# Fitting a minibinder to a Tox-MPTase4 domain protein

Our target was a Tox-MPTase4 domain-containing protein from the Bacteroidota/Chlorobiota group, possibly just one domain of it.

Target sequence: MYGVGIKYTDDEFGVLTGVDNIKYKEDILEDFESFRYGESHGRSVEYYPLPQTRVHELKHIEQYKIGLKKFYDIALEKINWIEEPPSDWCKTDKIDEYLKKRQKAYKKFLIQAAESFKTEMKDTYEKRQAEAEEAGKNYLVNVLMKKVSNYPN

We began with this 67-residue minibinder: MRRTRREERIIEELIRLGRSGDIRELRRRFDESEDPFEMMVIIVVLFALKIGRNASDEDVEEFLDAF

Predicted starting complex, target first:
Amino acid sequence: MYGVGIKYTDDEFGVLTGVDNIKYKEDILEDFESFRYGESHGRSVEYYPLPQTRVHELKHIEQYKIGLKKFYDIALEKINWIEEPPSDWCKTDKIDEYLKKRQKAYKKFLIQAAESFKTEMKDTYEKRQAEAEEAGKNYLVNVLMKKVSNYPN
Amino acid sequence: MRRTRREERIIEELIRLGRSGDIRELRRRFDESEDPFEMMVIIVVLFALKIGRNASDEDVEEFLDAF
Repeated sequence: MYGVGIKYTDDEFGVLTGVDNIKYKEDILEDFESFRYGESHGRSVEYYPLPQTRVHELKHIEQYKIGLKKFYDIALEKINWIEEPPSDWCKTDKIDEYLKKRQKAYKKFLIQAAESFKTEMKDTYEKRQAEAEEAGKNYLVNVLMKKVSNYPN
Repeated sequence: MRRTRREERIIEELIRLGRSGDIRELRRRFDESEDPFEMMVIIVVLFALKIGRNASDEDVEEFLDAF
């Protein structure tokens, strides 16, 4: 039950060029309708149109940026709670050791935030895939199918 | 080594931007980037800047290994 799609280039129409496209308009729209439901059929060696796939991947980029911004904000919040050393330590041997411990704590908080980010990205994988697939399907319906429907006969 | 030559150039350039304090350029590149590796390095560099100017190349490398 593996789908077979038609590869469509990312040209000005988002459809295959250099072919008699007018002759295949109805077949292209039939393929796009099945892609709308996550299916493919026919004799194509490609699955989805390349522009649809690009929109899907750009959604992943957006999701990744949101996750990284969240990680940064969480790590920053933790370091903002680190207090300055007592002022009397400036005249003792303790200031250097305190600064080393503080630097070690910063590294620890960053690493912990990075691990939380990796865990969140792993835990949200299925949700993020579904969101990206929806973005691609919306582009297919609202852009690609309209372009093909307006193709000259 | 697990990094390509391209990835090493990205790290070197972004560390240089961090050392020059070019926070505006780092943020601009983050917003425009389509490369997850570049985005991650930018975030690490921005964080290193926030925790102090004494963050070393080794600290940045260690942080990157956490990802």

The site was helical, with greasy and aromatic target residues such as L68, Y72, Y106 and L110 alongside charged ones such as R54, K65 and K107. The binder faced it with helices 2, 3 and 4 and nearby loops. All the structures here were modeled, so every effect on binding is a prediction rather than a measurement.

Each variant was built on the best design so far, the incumbent, and compared with it. Replacements always refer to the binder.

## 1. An aromatic on helix 2

We tried F30->R, and predicted binding dropped sharply. The phenylalanine had lain against target K65, L68 and K69; with arginine, no reliable pose emerged. Putting a positive charge between two lysines, while removing a greasy partner for L68, was the likely problem.

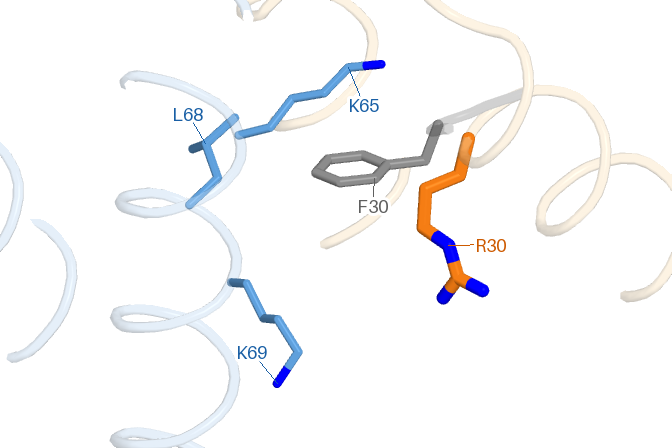
F30->R beside target K65, L68 and K69, with the old side chain gray, the new one orange and target residues blue. These views use one predicted model apiece and draw its polar contacts as dashes; the text follows the consensus of the predictions, so the two can differ.

## 2. Replacements on three helices

The E32->N + I51->T + A66->I change seemed to hurt predicted binding. Position 32 still only grazed target K65. The smaller T51 kept target Y106 but lost I79, while I66 added target L110 to its contact with I111. We could not assign the decline to any single replacement.

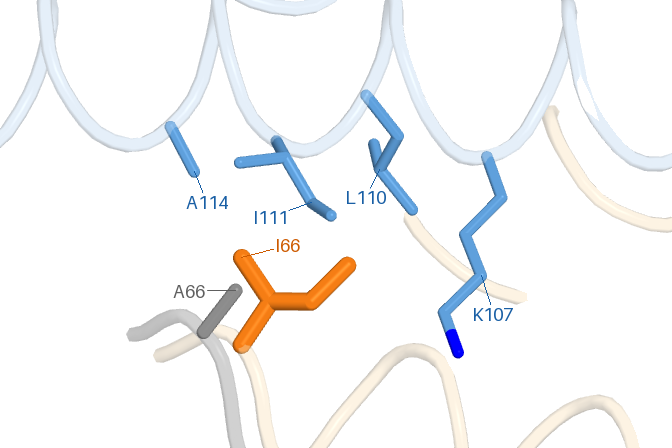
A66->I near target K107, L110, I111 and A114.

## 3. An isomer on helix 3

The expected effect of L46->I on affinity was strongly detrimental. Both side chains touched target Y72. Elsewhere, binder F30 gained a backbone hydrogen bond with target K65, and binder E34 lost its salt bridge to R54. Those contacts hardly explained so large a drop, though isoleucine's branch near the backbone may have suited this helix poorly.

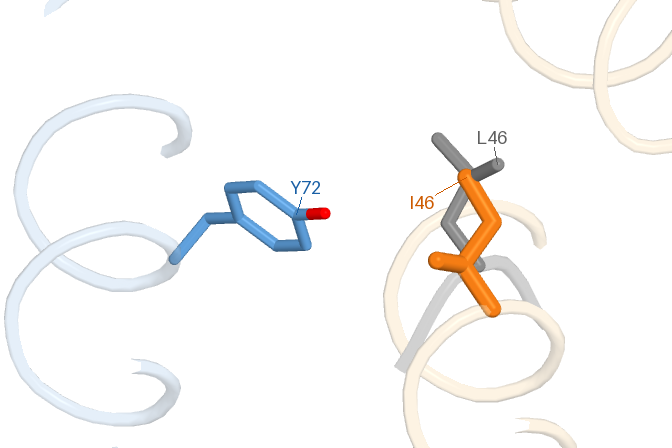
L46->I beside target Y72.

## 4. A different ring on helix 3

Our model estimated that F47->H greatly diminished binding. Phenylalanine had nestled among target Y72, A75, I79 and L110, whereas the histidine variant had no dependable pose. Burying polar ring nitrogens in that oily pocket was probably costly.

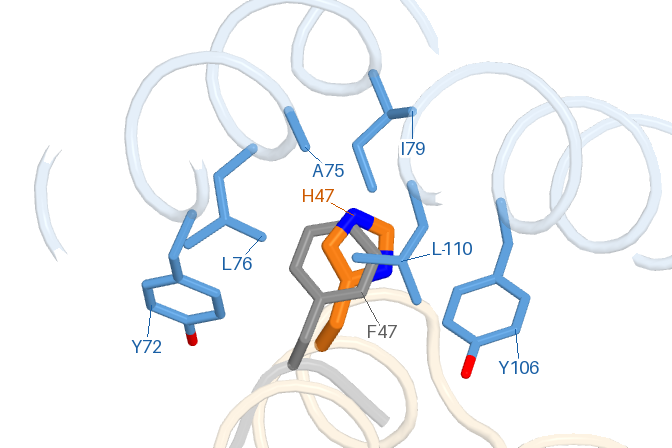
F47->H among target Y72, A75, I79 and L110.

## 5. Two acids and an isoleucine

We tried E34->D + I51->P + E62->L; binding fell steeply, per the model, and the pose became uncertain. The glutamates had paired with target R54 and K107, and I51 had touched I79 and Y106. A shortened acid, a helix-disrupting proline and a lost charge were all plausible causes.

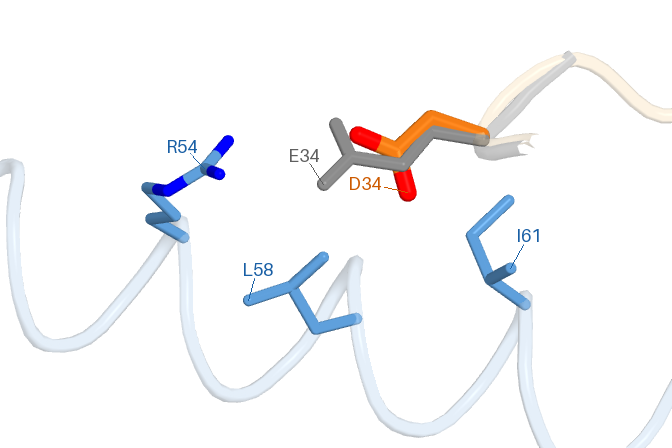
E34->D, overlaid on the earlier pose, near target R54, L58 and I61.

## 6. Helix 2 and the tail

The F30->A + D31->L + F67->H change appeared very damaging to predicted binding, leaving no convincing pose. It removed F30's ring from beside target L68, made hydrophobic a residue with a backbone hydrogen bond to K65, and introduced polarity where F67 had met target F71, A114 and F117. Their separate costs remained unknown.

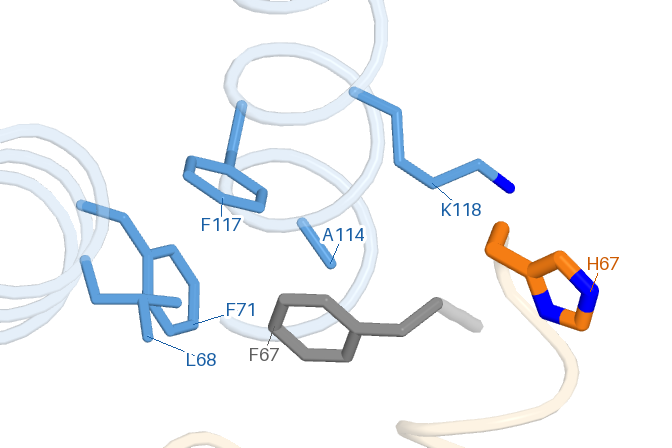
F67->H, overlaid on the earlier pose, near target F71, A114 and F117.

## 7. Along helix 3

For P36->R + M39->D + L46->V, the computed effect on affinity was severely detrimental. P36 had rested on target I61 and Y64, M39 on I61 and K65, and L46 on Y72. The model could not place this variant confidently. New charges near I61, or the shorter, branched valine, might have been responsible.

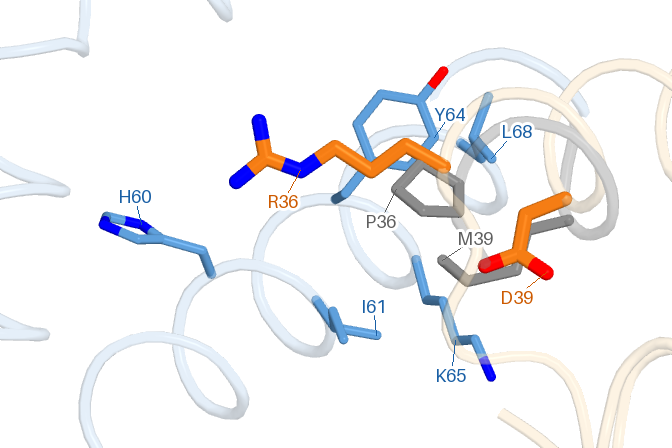
P36->R + M39->D near target I61, Y64 and K65.

## 8. Helix 3 and two loops

Our model estimated that I43->F + S56->T + F67->L left binding about unchanged. F43 kept target L68, F71 and Y72 and reached on to L110 and A113. L67 held A114 and gained a backbone hydrogen bond with K118, but lost F71 and F117. Position 56 made no lasting contact either way. Gains and losses may have canceled, and the starting design remained the incumbent.

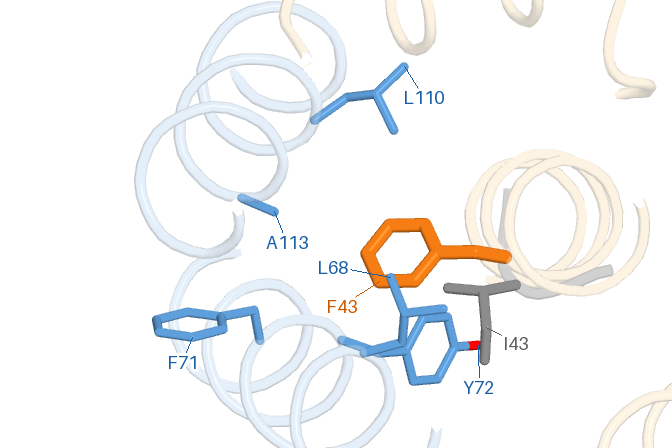
I43->F among target L68, F71, Y72, L110 and A113.

## 9. The pocket, its rim and the tail

We tried F47->M + K50->R + F67->Y, and modeled binding dropped a long way. M47 traded target I79 for Y106, while R50 touched L76 just as lysine had. Y67 gave up F71 and A114, kept F117 and hydrogen-bonded with K118 through the backbone. Looser hydrophobic packing was possible, but no replacement was isolated.

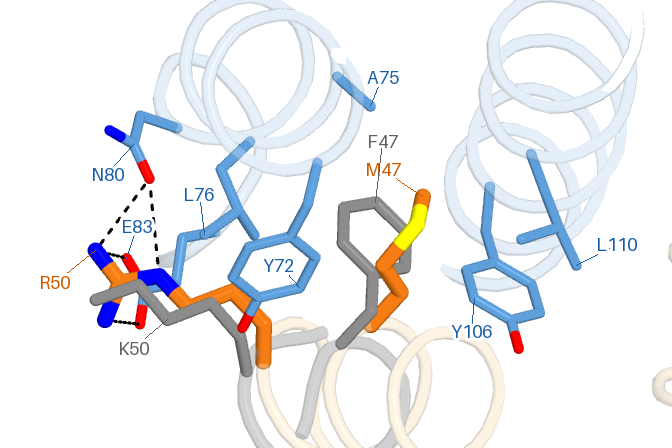
F47->M + K50->R near target Y72, A75, L76, Y106 and L110.

## 10. Two acids and a leucine

The D31->N + L46->P + E62->H change seemed to hurt badly in the prediction, with no trustworthy pose. It removed acids near target K65 and K107 and put proline where leucine had met Y72. Proline could well have distorted helix 3, although the lost charges might also have mattered.

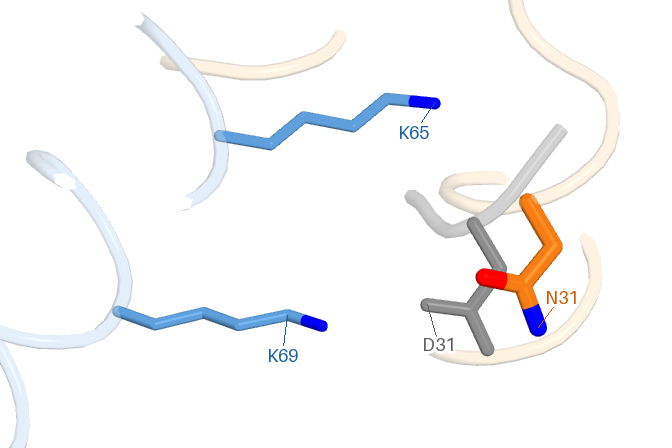
D31->N, overlaid on the earlier pose, near target K65 and K69.

## 11. An aliphatic residue in the pocket

The predicted effect of F47->L on affinity was beneficial. Leucine kept target Y72, A75 and L110, lost I79 and picked up F71 and L76. Binder D59 also gained a hydrogen bond to target Q103. A compact side chain that was still nonpolar apparently fitted better than either ring. This variant became the incumbent.

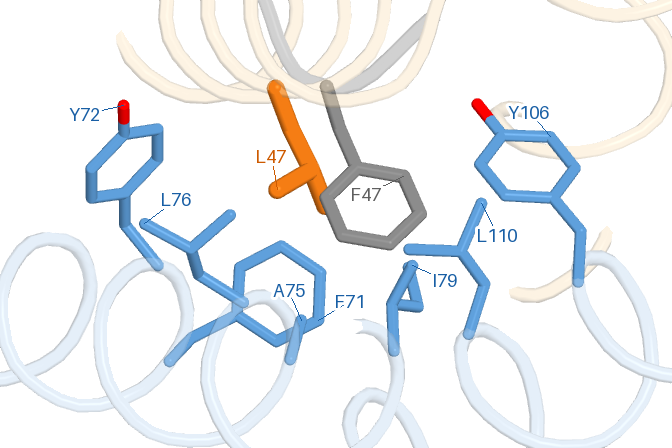
F47->L among target F71, Y72, A75, L76 and L110.

## 12. Three hydrophobic positions

Our model estimated that I43->K + L47->A + F63->M diminished binding drastically, and it found no secure pose. Lysine brought charge to the surface formed by target L68, F71 and Y72, and alanine probably left the pocket underfilled. Methionine replaced a ring that had touched Y106, K107 and L110. Any of these could have contributed.

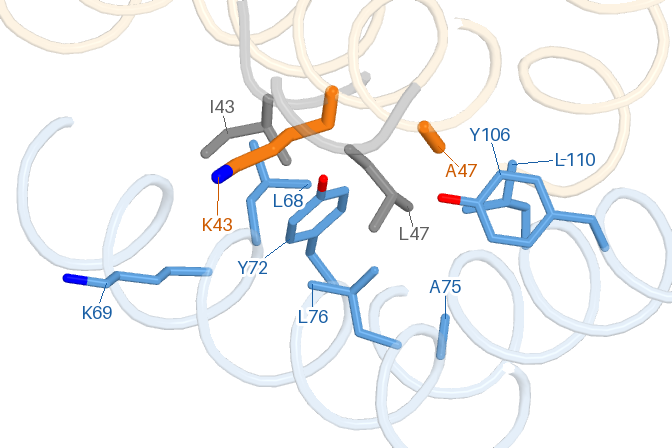
I43->K + L47->A near target L68, Y72, A75 and L110.

## 13. Two acids and the pocket

We tried E32->Q + E34->D + L47->F; predicted binding fell far below the incumbent's. Q32 still only brushed target K65, but the shorter D34 lost both the R54 salt bridge and L58. F47 gave up F71, Y72 and L76 for I79 and Y106. Undoing the favorable leucine probably explained part of the loss, and the broken ion pair perhaps added to it.

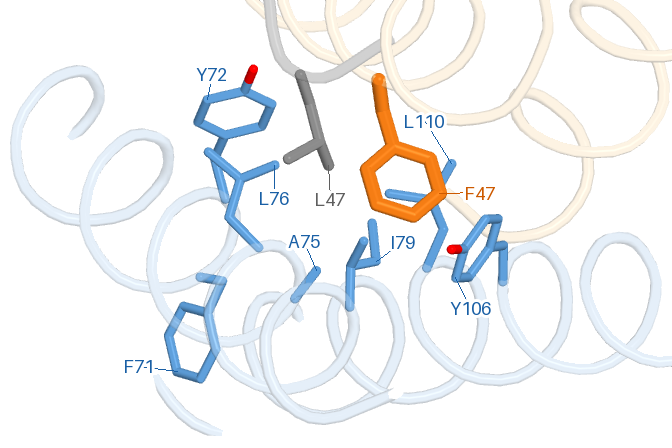
L47->F among target Y72, A75, L76, I79, Y106 and L110.

## 14. The middle and end of helix 3

The I43->F + K50->E + I51->S change seemed to help predicted binding. F43 again extended to target L110 and A113. E50 kept L76 and added hydrogen bonds with Y72 and, through the backbone, R102, while S51 retained Y106. Binder D31 gained a salt bridge to target K69, though contacts with I61 faded.

Broader packing and new polar bonds plausibly worked together, but no replacement earned individual credit. All three joined L47 in the new incumbent.

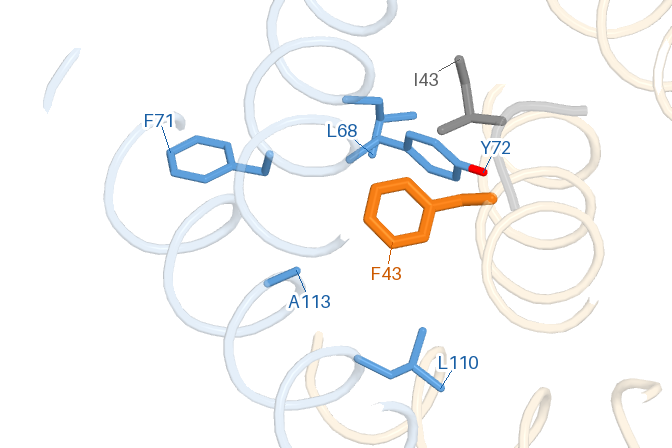
I43->F against target L68, F71, Y72, L110 and A113.

## 15. The edge of helix 2

For E32->Q, essentially no effect on affinity was expected. Both residues merely skimmed target K65, which suggested that this charge contributed little. We kept E32.

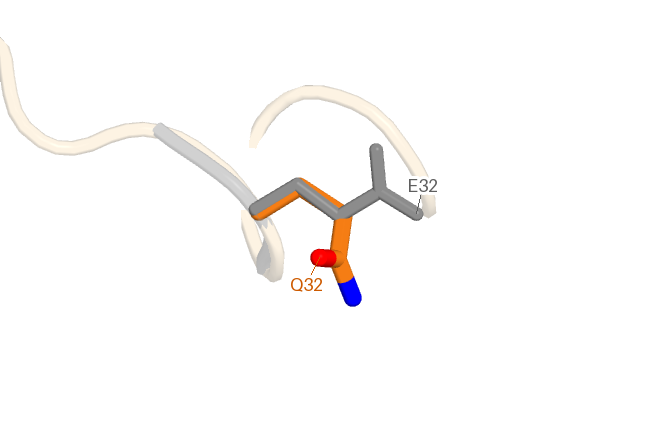
E32->Q, with no target residue close enough to be drawn.

## 16. Exchanging nonpolar side chains

Our model estimated that M39->L + L46->M + F67->L scarcely changed binding. L39 kept target K65, and M46 kept Y72. L67 held A114 but lost F117, which binder M40 now touched, perhaps in compensation. Hydrogen bonds between binder L47 and E50 and target Y72 disappeared. The incumbent stayed.

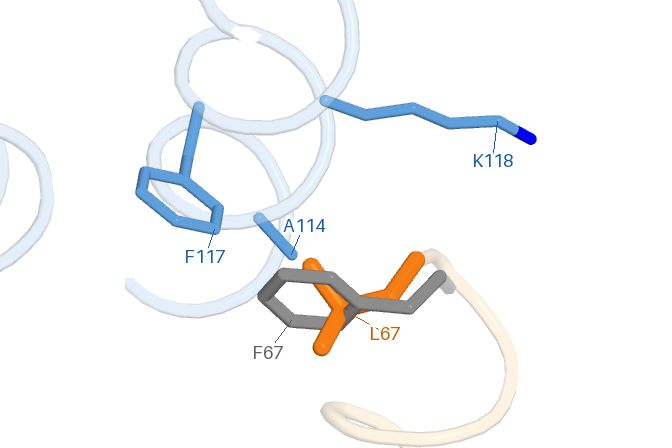
F67->L near target A114, F117 and K118.

## 17. An alanine on helix 3

We tried A48->V, and binding dropped heavily, per the model. Valine still touched target Y106 and even added a backbone hydrogen bond with it. However, binder F43 lost target F71, L110 and A113. The extra bulk may have shifted the helix, a cost that new contacts with target I79 and I111 did not offset.

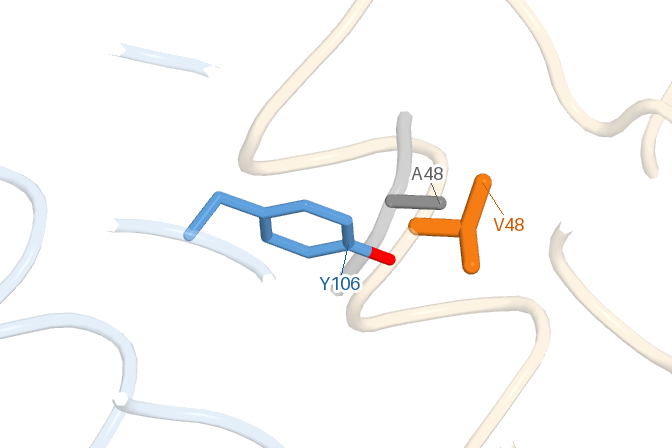
A48->V beside target Y106.

## 18. Across the interface

The E32->P + F43->M + A66->I change appeared to hurt predicted binding. P32 remained peripheral, and I66 gained packing on target I111 and A114. M43 kept only L68 and Y72, losing F71, L110 and A113, and backbone hydrogen bonds with Y72 also vanished. The missing ring was a reasonable suspect, but so were proline in a helix and I66, which had also featured in the decline of variant 2.

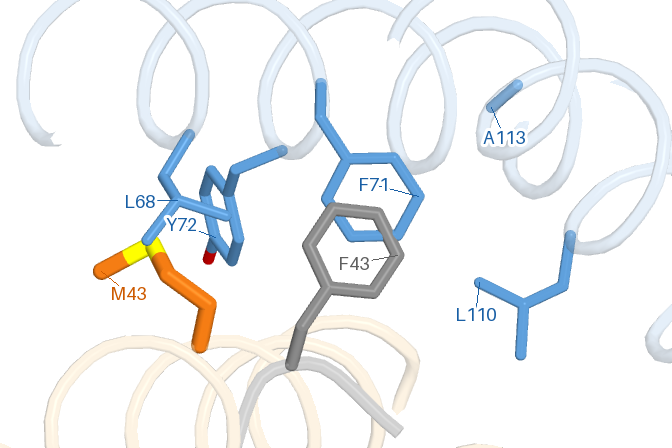
F43->M among target L68, F71, Y72, L110 and A113.

## 19. The loop after helix 3

R53->V had no appreciable expected effect on affinity. Valine kept target Q103 and Y106 and added R102, while nearby backbone hydrogen bonds rearranged. Arginine's charge seemed dispensable here, and the incumbent stood.

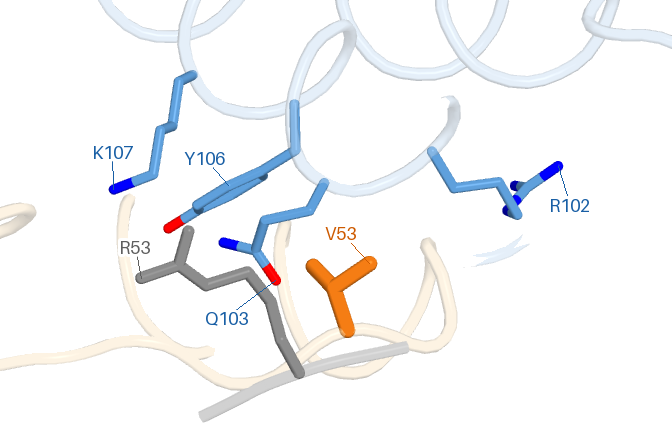
R53->V near target R102, Q103 and Y106.

## What this target wanted

The best design was variant 14, carrying I43->F + F47->L + K50->E + I51->S. It was predicted to bind far better than the start, with a confidently modeled interface.

Final sequence: MRRTRREERIIEELIRLGRSGDIRELRRRFDESEDPFEMMVIFVVLLALESGRNASDEDVEEFLDAF

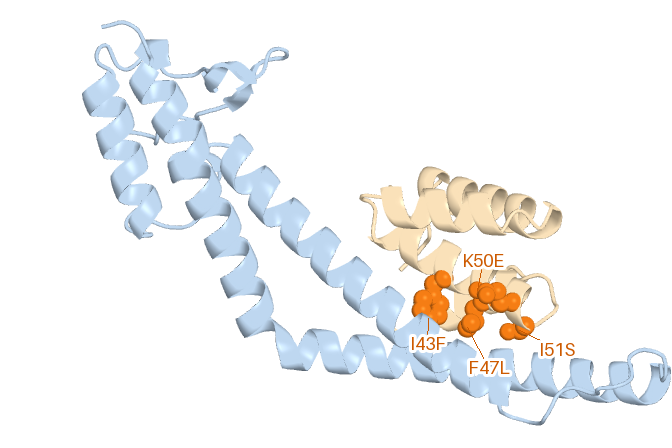
The final complex, with the target pale blue, the binder pale orange and the replaced side chains as orange spheres.

The predictions favored a hydrophobic face on helix 3. Leucine at binder position 47, among target Y72, A75, L76 and L110, was the one improvement shown in isolation. Around it they favored leucine at 46 and small alanine at 48, plus F43 spanning target L68 to A113, E50 bonding to Y72 and S51 beside Y106, the last three supported as a set.

Toward the edges, the preferred design kept F30 against target L68, F63 against L110, and F67 by A114, where leucine was tolerated in combinations. Its acids D31, E34, D59 and E62 paired with target K69, R54 and K107. Positions 32 and 53 accepted glutamine and valine, respectively.

The predictions argued against arginine at 30, histidine at 47, isoleucine at 46 and valine at 48. On the weaker evidence of combined replacements, they also discouraged shortening E34, putting prolines within helices and placing charges on the hydrophobic face.